The target is a Rhodobacterales protein annotated as dihydrodipicolinate reductase, possibly a single domain of it.

Target sequence: MRQIALMIAVSCAVSPLWAAEWRVLSGEEVQAALEGRKLVYGNGAWQELRASGRTLYNAGQDSWGHWGVRDGKYCSTWPPSDLWACYVLESDGEALRFTGKSGDVTTGRYADE

The site combines strands bearing the aromatic residues Y41, Y57, Y74, Y87 and F98 with several loops, including one from W78 to L83 and another carrying K101 and S102. The binder is a nanobody.

Starting sequence: QVQLQESGGGLVQAGGSLRLSCTVSGRTFSIAAMGWFRQAAGKGREFVAAMIWSDGTTYHTDSVKGRFTISKDSAKNTMYLQMNSLKPEDTAVYYCAHRSSFGPGFFAAGNLNWGQGTQVTVSS

The two are predicted to dock like this:
Amino acid sequence: MRQIALMIAVSCAVSPLWAAEWRVLSGEEVQAALEGRKLVYGNGAWQELRASGRTLYNAGQDSWGHWGVRDGKYCSTWPPSDLWACYVLESDGEALRFTGKSGDVTTGRYADE
Amino acid sequence: QVQLQESGGGLVQAGGSLRLSCTVSGRTFSIAAMGWFRQAAGKGREFVAAMIWSDGTTYHTDSVKGRFTISKDSAKNTMYLQMNSLKPEDTAVYYCAHRSSFGPGFFAAGNLNWGQGTQVTVSS
Repeated sequence: MRQIALMIAVSCAVSPLWAAEWRVLSGEEVQAALEGRKLVYGNGAWQELRASGRTLYNAGQDSWGHWGVRDGKYCSTWPPSDLWACYVLESDGEALRFTGKSGDVTTGRYADE
Repeated sequence: QVQLQESGGGLVQAGGSLRLSCTVSGRTFSIAAMGWFRQAAGKGREFVAAMIWSDGTTYHTDSVKGRFTISKDSAKNTMYLQMNSLKPEDTAVYYCAHRSSFGPGFFAAGNLNWGQGTQVTVSS
């Protein structure tokens, strides 16, 4: 009788589940990832996303807006603009990646663990 | 630092046209997006139109769709607003706005550099 030892062999290689792998979040996952959280973006901009659907963005000055999840995407609007901009949200387990309509990408990290 | 120069405002009769221009200048700058906002007397500032600089994607508020067209001349770092079929309700100070980088707060007012404004007056 042969024993199968090959199925347990572990090398220095990291599985895809342990490597930085970007995964598209569902609408419920987007809500859970953002609600009540504070994010820091590149160049020092930061954002708070409140359960009320209010959001504060700062890149040197405070700006208040509204956010929500629609069709699985993060969407926000920033008065005096009445335009809603929507972003596909991905996570690698540590960071969030926002992809806009034009393919623009922004990475955010949580400011509060 | 970055300066924005608006021009092209003035007095026009209802049904007429104007073309606004906004030129970006300065020592070192980038353009992720530019836009037009307006403020009527006694009102808050409101969004009119915007453009993503790299690919030319445009946005217009519903009240100006089909009448106003945003465009650019990248070689001159200049954005335009062609305003057709003007109405008295379009009377306002028009502000050019500029953003150097992208982000989820793309149109957040605190992220914009602002011009000084140009008056547009539409008589009935």

Residues are numbered sequentially along each chain, not by an antibody scheme. All structures and changes in binding described here are computed, and none is measured in the lab. Each mutant is made from the running best, initially the starting design.

Problem 1. In the binder's CDR3, S101 grazes target N43 and A108 rests against target W78. What does S101E/A108N do?

Solution. Predicted binding is weaker, so the starting design stays. The mutant cannot be placed reliably on the target, and this pair alone does not show which mutation is responsible.

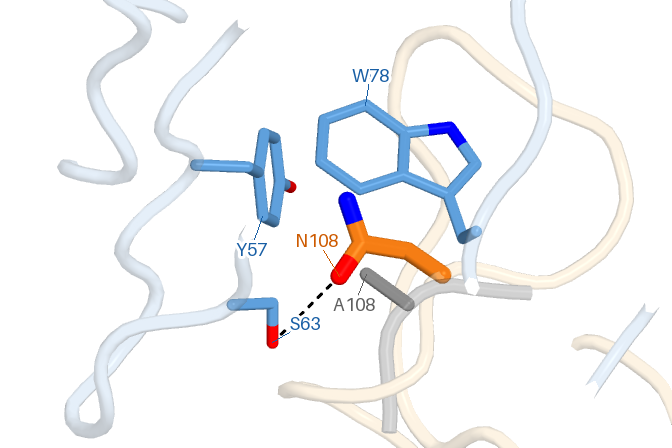
A108N is shown with target Y57, S63 and W78, with the old side chain gray, the new one orange and target residues blue. These views use one predicted model apiece and draw its polar contacts as dashes; the discussion ignores those that don't recur across predictions.

Problem 2. What happens with A108N alone, replacing the alanine that lies against target W78?

Solution. It too comes out behind in the prediction, with no dependable binding geometry. A small methyl group probably suits the tryptophan ring better than a larger, polar amide.

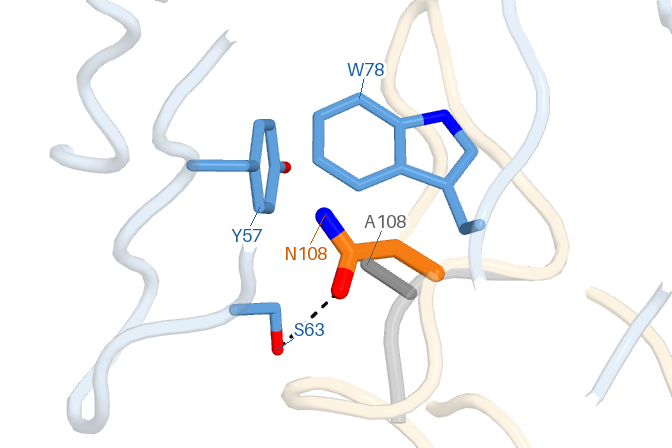
A108N is shown with target Y57, S63 and W78.

Problem 3. Binder G110 hydrogen-bonds through its backbone to target S63. How does G110S fare?

Solution. Predicted binding is essentially unchanged, and the mutation is not kept. Serine retains the backbone bond and adds hydrogen bonds to target S63 and the backbone of target Q61, while binder T61 loses its bond to target D82. The gains and loss may cancel.

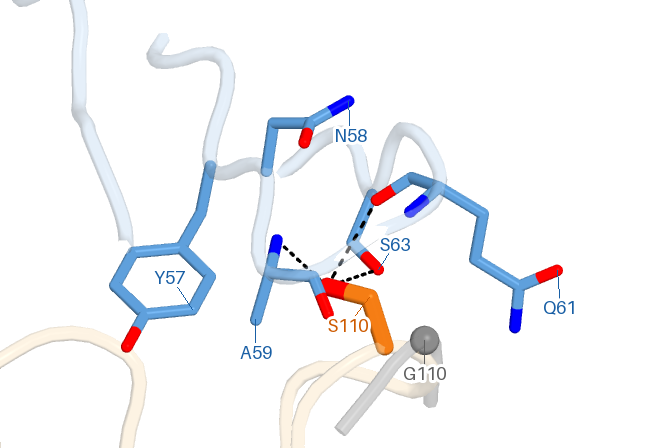
G110S appears among target Y57, A59, Q61 and S63.

Problem 4. Binder F107 leans on target L83. What follows from F107R?

Solution. The mutant is much less likely to bind, by the model, and its placement is uncertain. A charged side chain is probably costly to bury against leucine.

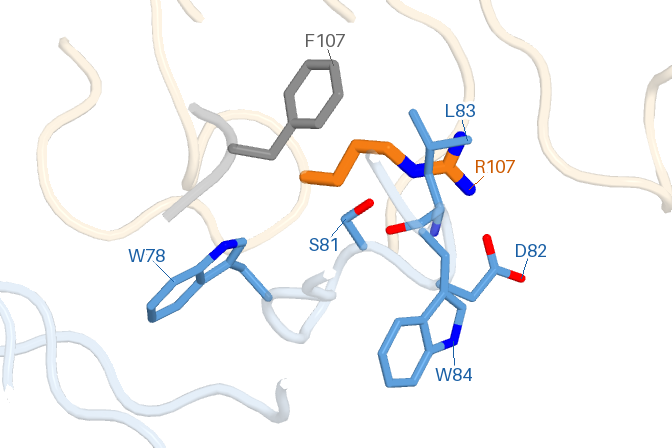
F107R is laid onto the earlier design's pose, near target W78, S81 and L83.

Problem 5. Binder I52, in CDR2, only brushes target S102, and binder A109 lightly meets target S63 and P80. Does I52H/A109T change the outlook?

Solution. It comes out about level in the prediction and is not carried forward. H52 hydrogen-bonds to target S102, while T109 sits against target P80 and bonds through its backbone to target S63. Possibly offsetting this, binder T61 and F107 lose their contacts with target D82 and L83, respectively.

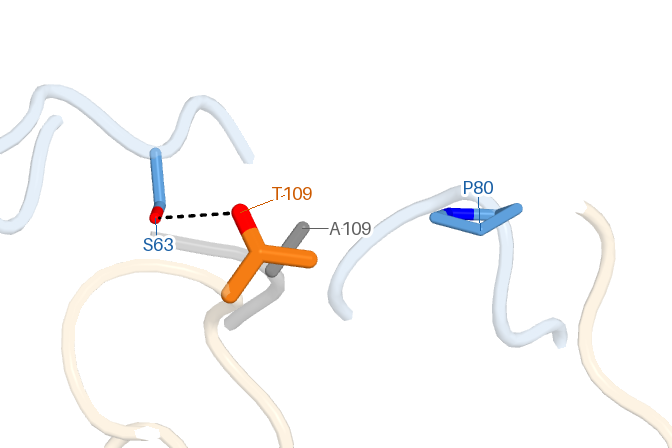
A109T is shown beside target S63 and P80.

Problem 6. Binder G56 has no lasting contact, the backbone of G103 bonds to target Y87, and A109 skims target S63 and P80. How does G56D/G103T/A109T compare?

Solution. Predicted binding is about the same, leaving the running best in place. D56 finds no steady partner, T103 keeps the backbone bond and adds a hydrogen bond to target Y57, and T109 meets target P80. Binder F102 and A108 gain contacts, but binder R99 and T61 lose their bonds to target Y57 and D82. The interface seems to trade one set of interactions for another.

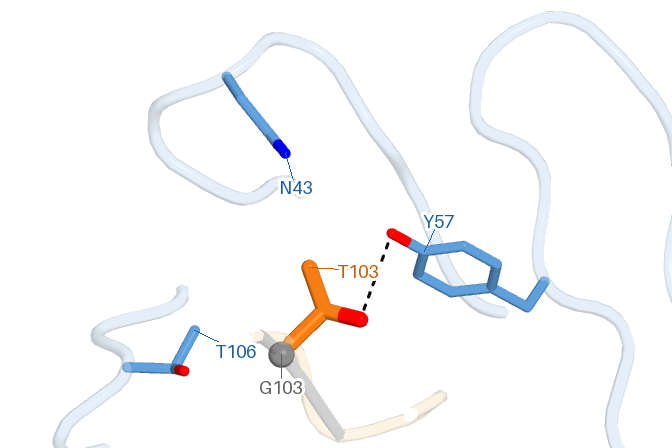
G103T is shown with target N43, Y57 and T106.

Problem 7. Binder G103 bonds to target Y87, A108 touches target W78, and A109 grazes target S63 and P80. What about G103T/A108N/A109T?

Solution. This mutant falls far behind in the prediction and yields no trustworthy complex. A108N is the likeliest cause, since it is unfavorable alone and both threonines are tolerated in the previous mutant.

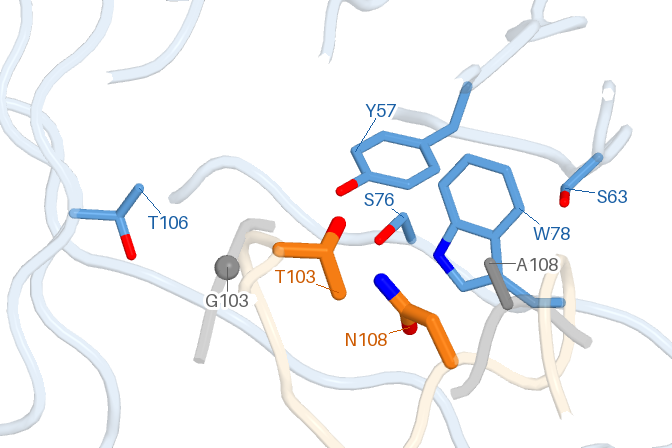
A108N and G103T appear with target Y57, S63, S76, W78 and T106.

Problem 8. Binder R99 hydrogen-bonds to target Y57, and F107 contacts target L83. Binder P104 nestles among target Y41, Y74, F98 and T106, its backbone bonded to target S76 and W78. What does R99H/P104L/F107H do?

Solution. Predicted binding is much weaker, with no reliable placement. Replacing a compact, rigid proline in an aromatic pocket could disturb both fit and loop shape, but the three effects cannot be separated.

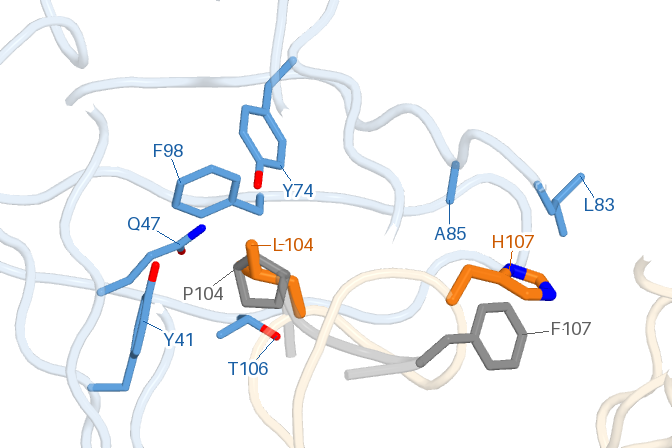
P104L and F107H are shown with target Y41, Y74, L83, F98 and T106.

Problem 9. Binder I52 skims target S102, and the backbone of G103 bonds to target Y87. How does I52H/G103T fare?

Solution. By the model it is less likely to bind, and there are no dependable contacts to explain why. Each mutation is tolerated in an earlier mutant containing A109T, so their effects may depend on context.

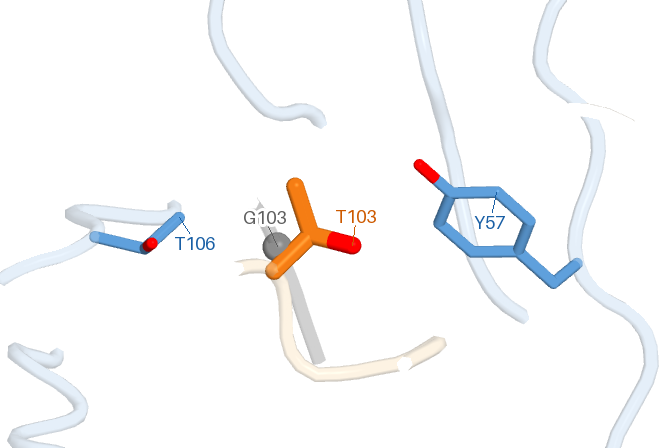
G103T is shown beside target Y57 and T106.

Problem 10. Binder I52 and S101 lightly touch target S102 and N43, respectively, and F107 rests on target L83. What is the effect of I52W/S101E/F107L?

Solution. Predicted binding is much stronger, and this becomes the running best. W52 lies against target L83 and K101, E101 hydrogen-bonds to target N43, and L107 keeps the contact with target L83. Binder A108 also reaches target Y57, and binder N111 bonds to the backbone of target G60 and Q61. The broad indole and longer glutamate plausibly span gaps, though no single mutation can take the credit here.

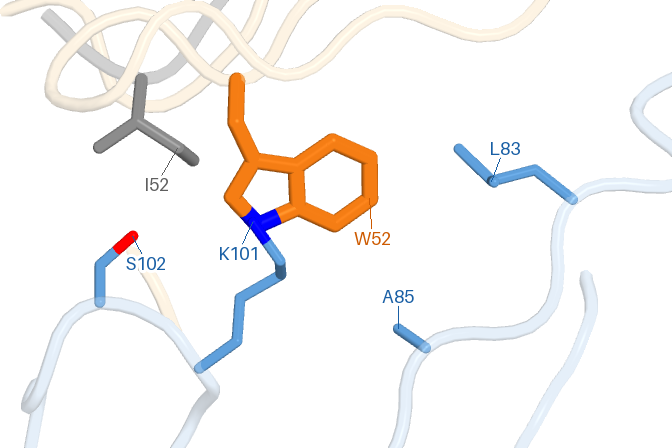
I52W appears with target L83, A85, K101 and S102.

Problem 11. Binder F106 makes only glancing contact with target A85 and Y87, as A109 does with target S63, W78, P79 and P80. What does F106L/A109T do?

Solution. It comes out ahead in the prediction, and both mutations are carried forward. L106 just grazes target Y87, whereas T109 fits against target W78 and P80 and hydrogen-bonds to the backbone of target P79. Threonine's methyl and hydroxyl may suit this loop, but earlier mutants containing it show no gain, and F106L may contribute.

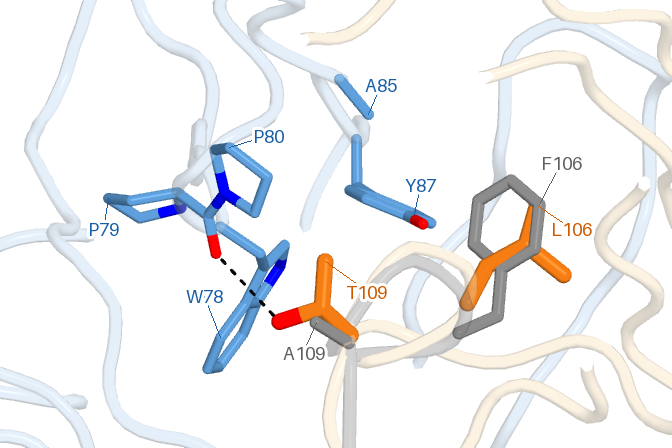
A109T and F106L are shown with target W78, P79, P80, A85 and Y87.

Problem 12. Binder T57 contacts target K101, while G105 brushes target Y57 and W78 and A108 sits against the same two rings. How does T57E/G105L/A108I compare?

Solution. The model makes it far less likely to bind and cannot settle on a placement. Glutamate near a lysine looks reasonable, but the two bulkier side chains may crowd the aromatic rings. No single cause is isolated.

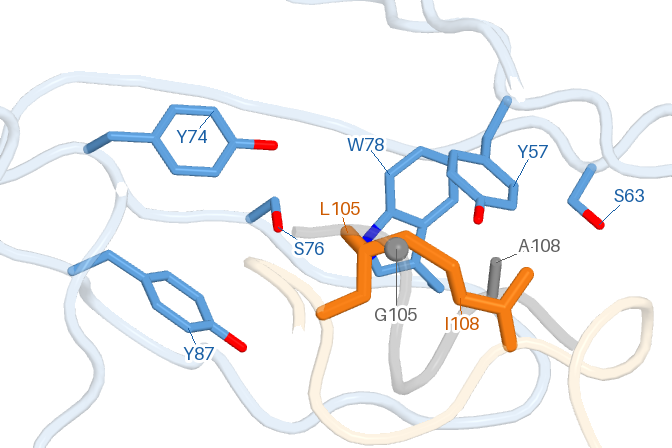
A108I and G105L appear with target Y57, Y74, W78 and Y87.

Problem 13. Binder W52 lies on target L83, and binder F102 on target D104. What comes of W52T/F102L?

Solution. Predicted binding is much weaker. L102 still meets target D104, but T52 touches target S102 instead of L83, and binder D55 loses its hydrogen bond to target S102. Losing the indole's nonpolar surface is a plausible cause, although F102L may share the blame.

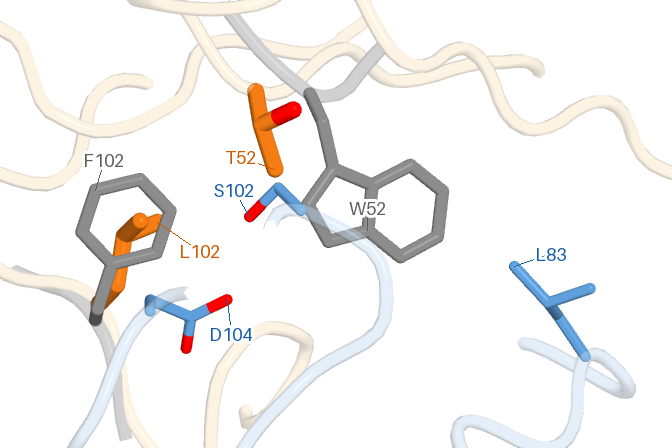
F102L and W52T are shown with target L83, S102 and D104.

Problem 14. What if W52H alone changes the ring that lies against target L83?

Solution. The mutant comes out behind in the prediction. H52 hydrogen-bonds to target S102 but gives up target L83, and binder T61 loses its bond to target D82. The new polar contact apparently cannot replace tryptophan's larger hydrophobic face.

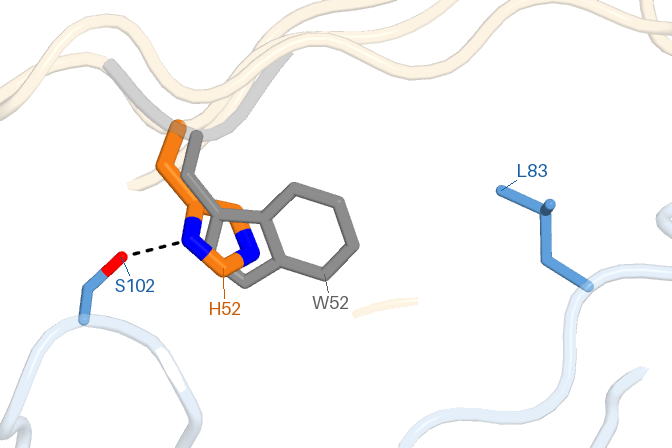
W52H is shown beside target L83 and S102.

Problem 15. Binder Y59, in CDR2, also rests against target L83. How does Y59F fare?

Solution. It is less likely to bind, by the model. The ring still meets target L83, but binder D55, T57 and T61 lose contacts with target S102, K101 and D82, respectively. The hydroxyl may help position this whole stretch of the binder.

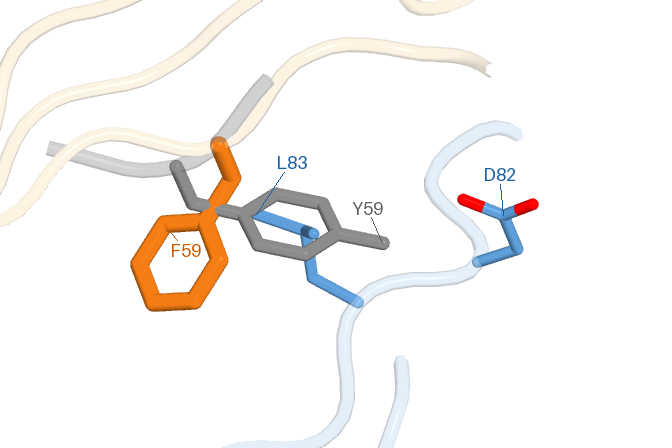
Y59F appears with target D82 and L83.

Problem 16. Binder L107 touches target L83. What does L107V do?

Solution. The prediction puts it far behind, with no reliable complex. Valine is nonpolar too, but being shorter and branched near the backbone, it may fail to fill the space that leucine or phenylalanine reaches.

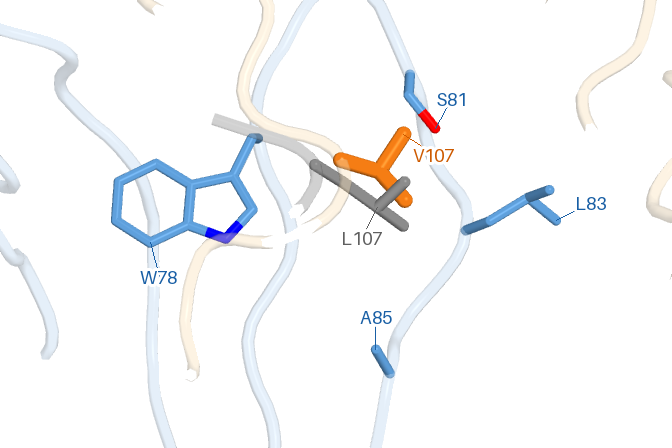
L107V is shown with target W78, S81, L83 and A85.

Problem 17. Binder F102 lies against target D104. What is the effect of F102D?

Solution. Predicted binding is stronger, making this the running best. D102 hydrogen-bonds to target Y87 and S102 and to the backbone of target K101 and S102, while its own backbone bonds to target D104. Binder W52 gains contact with target A85 and K101, and binder D55 exchanges target S102 for a salt bridge with target K101, though T109 loses target P80. The loop's hydrogen-bond donors probably accommodate a small carboxylate despite the nearby acidic residue.

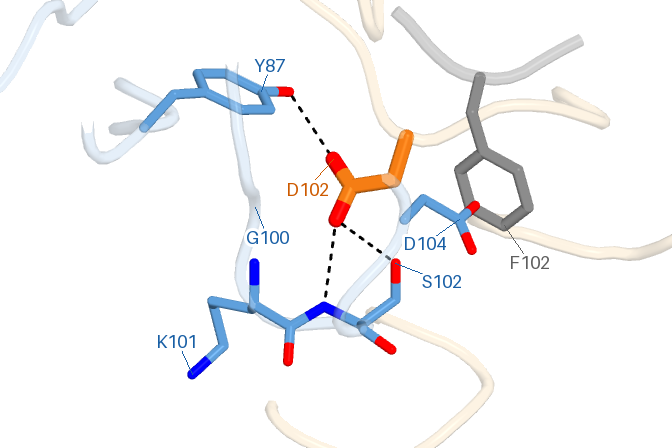
F102D appears among target Y87, G100, K101, S102 and D104.

Problem 18. Binder R99 hydrogen-bonds to target Y57. How does R99Y compare?

Solution. Predicted binding is much weaker, so arginine stays. Y99 makes no lasting contact, and binder D102 no longer sits snugly against target Y87. A rigid ring probably cannot reproduce arginine's long, flexible reach.

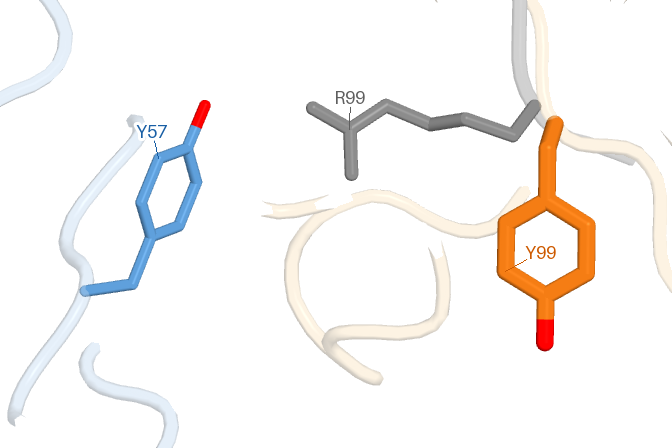
R99Y is shown with target Y57.

The overall best is the mutant from Problem 17, which carries I52W/S101E/F102D/F106L/F107L/A109T. Its predicted binding is much stronger than the starting design's, and its interface is modelled with confidence.

Final sequence: QVQLQESGGGLVQAGGSLRLSCTVSGRTFSIAAMGWFRQAAGKGREFVAAMWWSDGTTYHTDSVKGRFTISKDSAKNTMYLQMNSLKPEDTAVYYCAHRSEDGPGLLATGNLNWGQGTQVTVSS

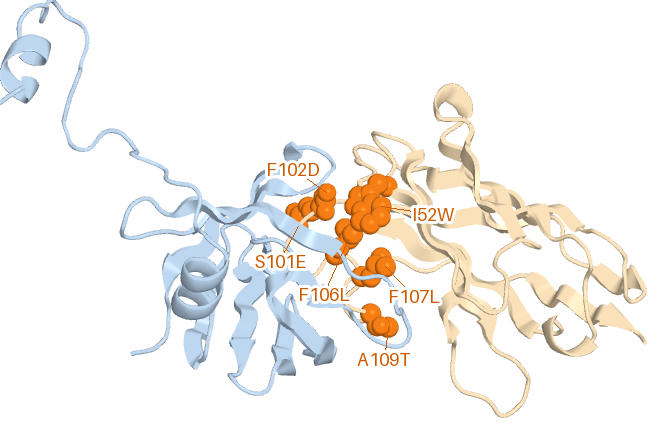
The final complex is shown with the target pale blue, the binder pale orange and the side chains that differ from the start as orange spheres.

The predictions favor a binder that surrounds target L83 with substantial nonpolar surfaces: tryptophan at 52, leucine at 107 and tyrosine at 59, which also hydrogen-bonds to target D82 in the final design. Against the target's aromatic residues they favor compact side chains, with binder P104 in the pocket and A108 beside target Y57 and W78. Binder L106 and T109 are supported only as a pair. Framework residues F37, F47 and T61 also meet the target's P80 to L83 stretch, but are untested.

Polar groups are favored where they have specific partners: binder aspartate at 102 for target Y87 and the K101 to S102 loop, arginine at 99 for target Y57, and possibly glutamate at 101 for target N43. The predictions argue against arginine or valine at binder position 107, asparagine at 108, histidine in place of W52, phenylalanine at 59 and tyrosine at 99. Less certainly, they disfavor added bulk at 104, 105 and 108. Extra hydrogen bonds alone do not ensure a predicted gain, so each is best weighed against the contacts lost elsewhere.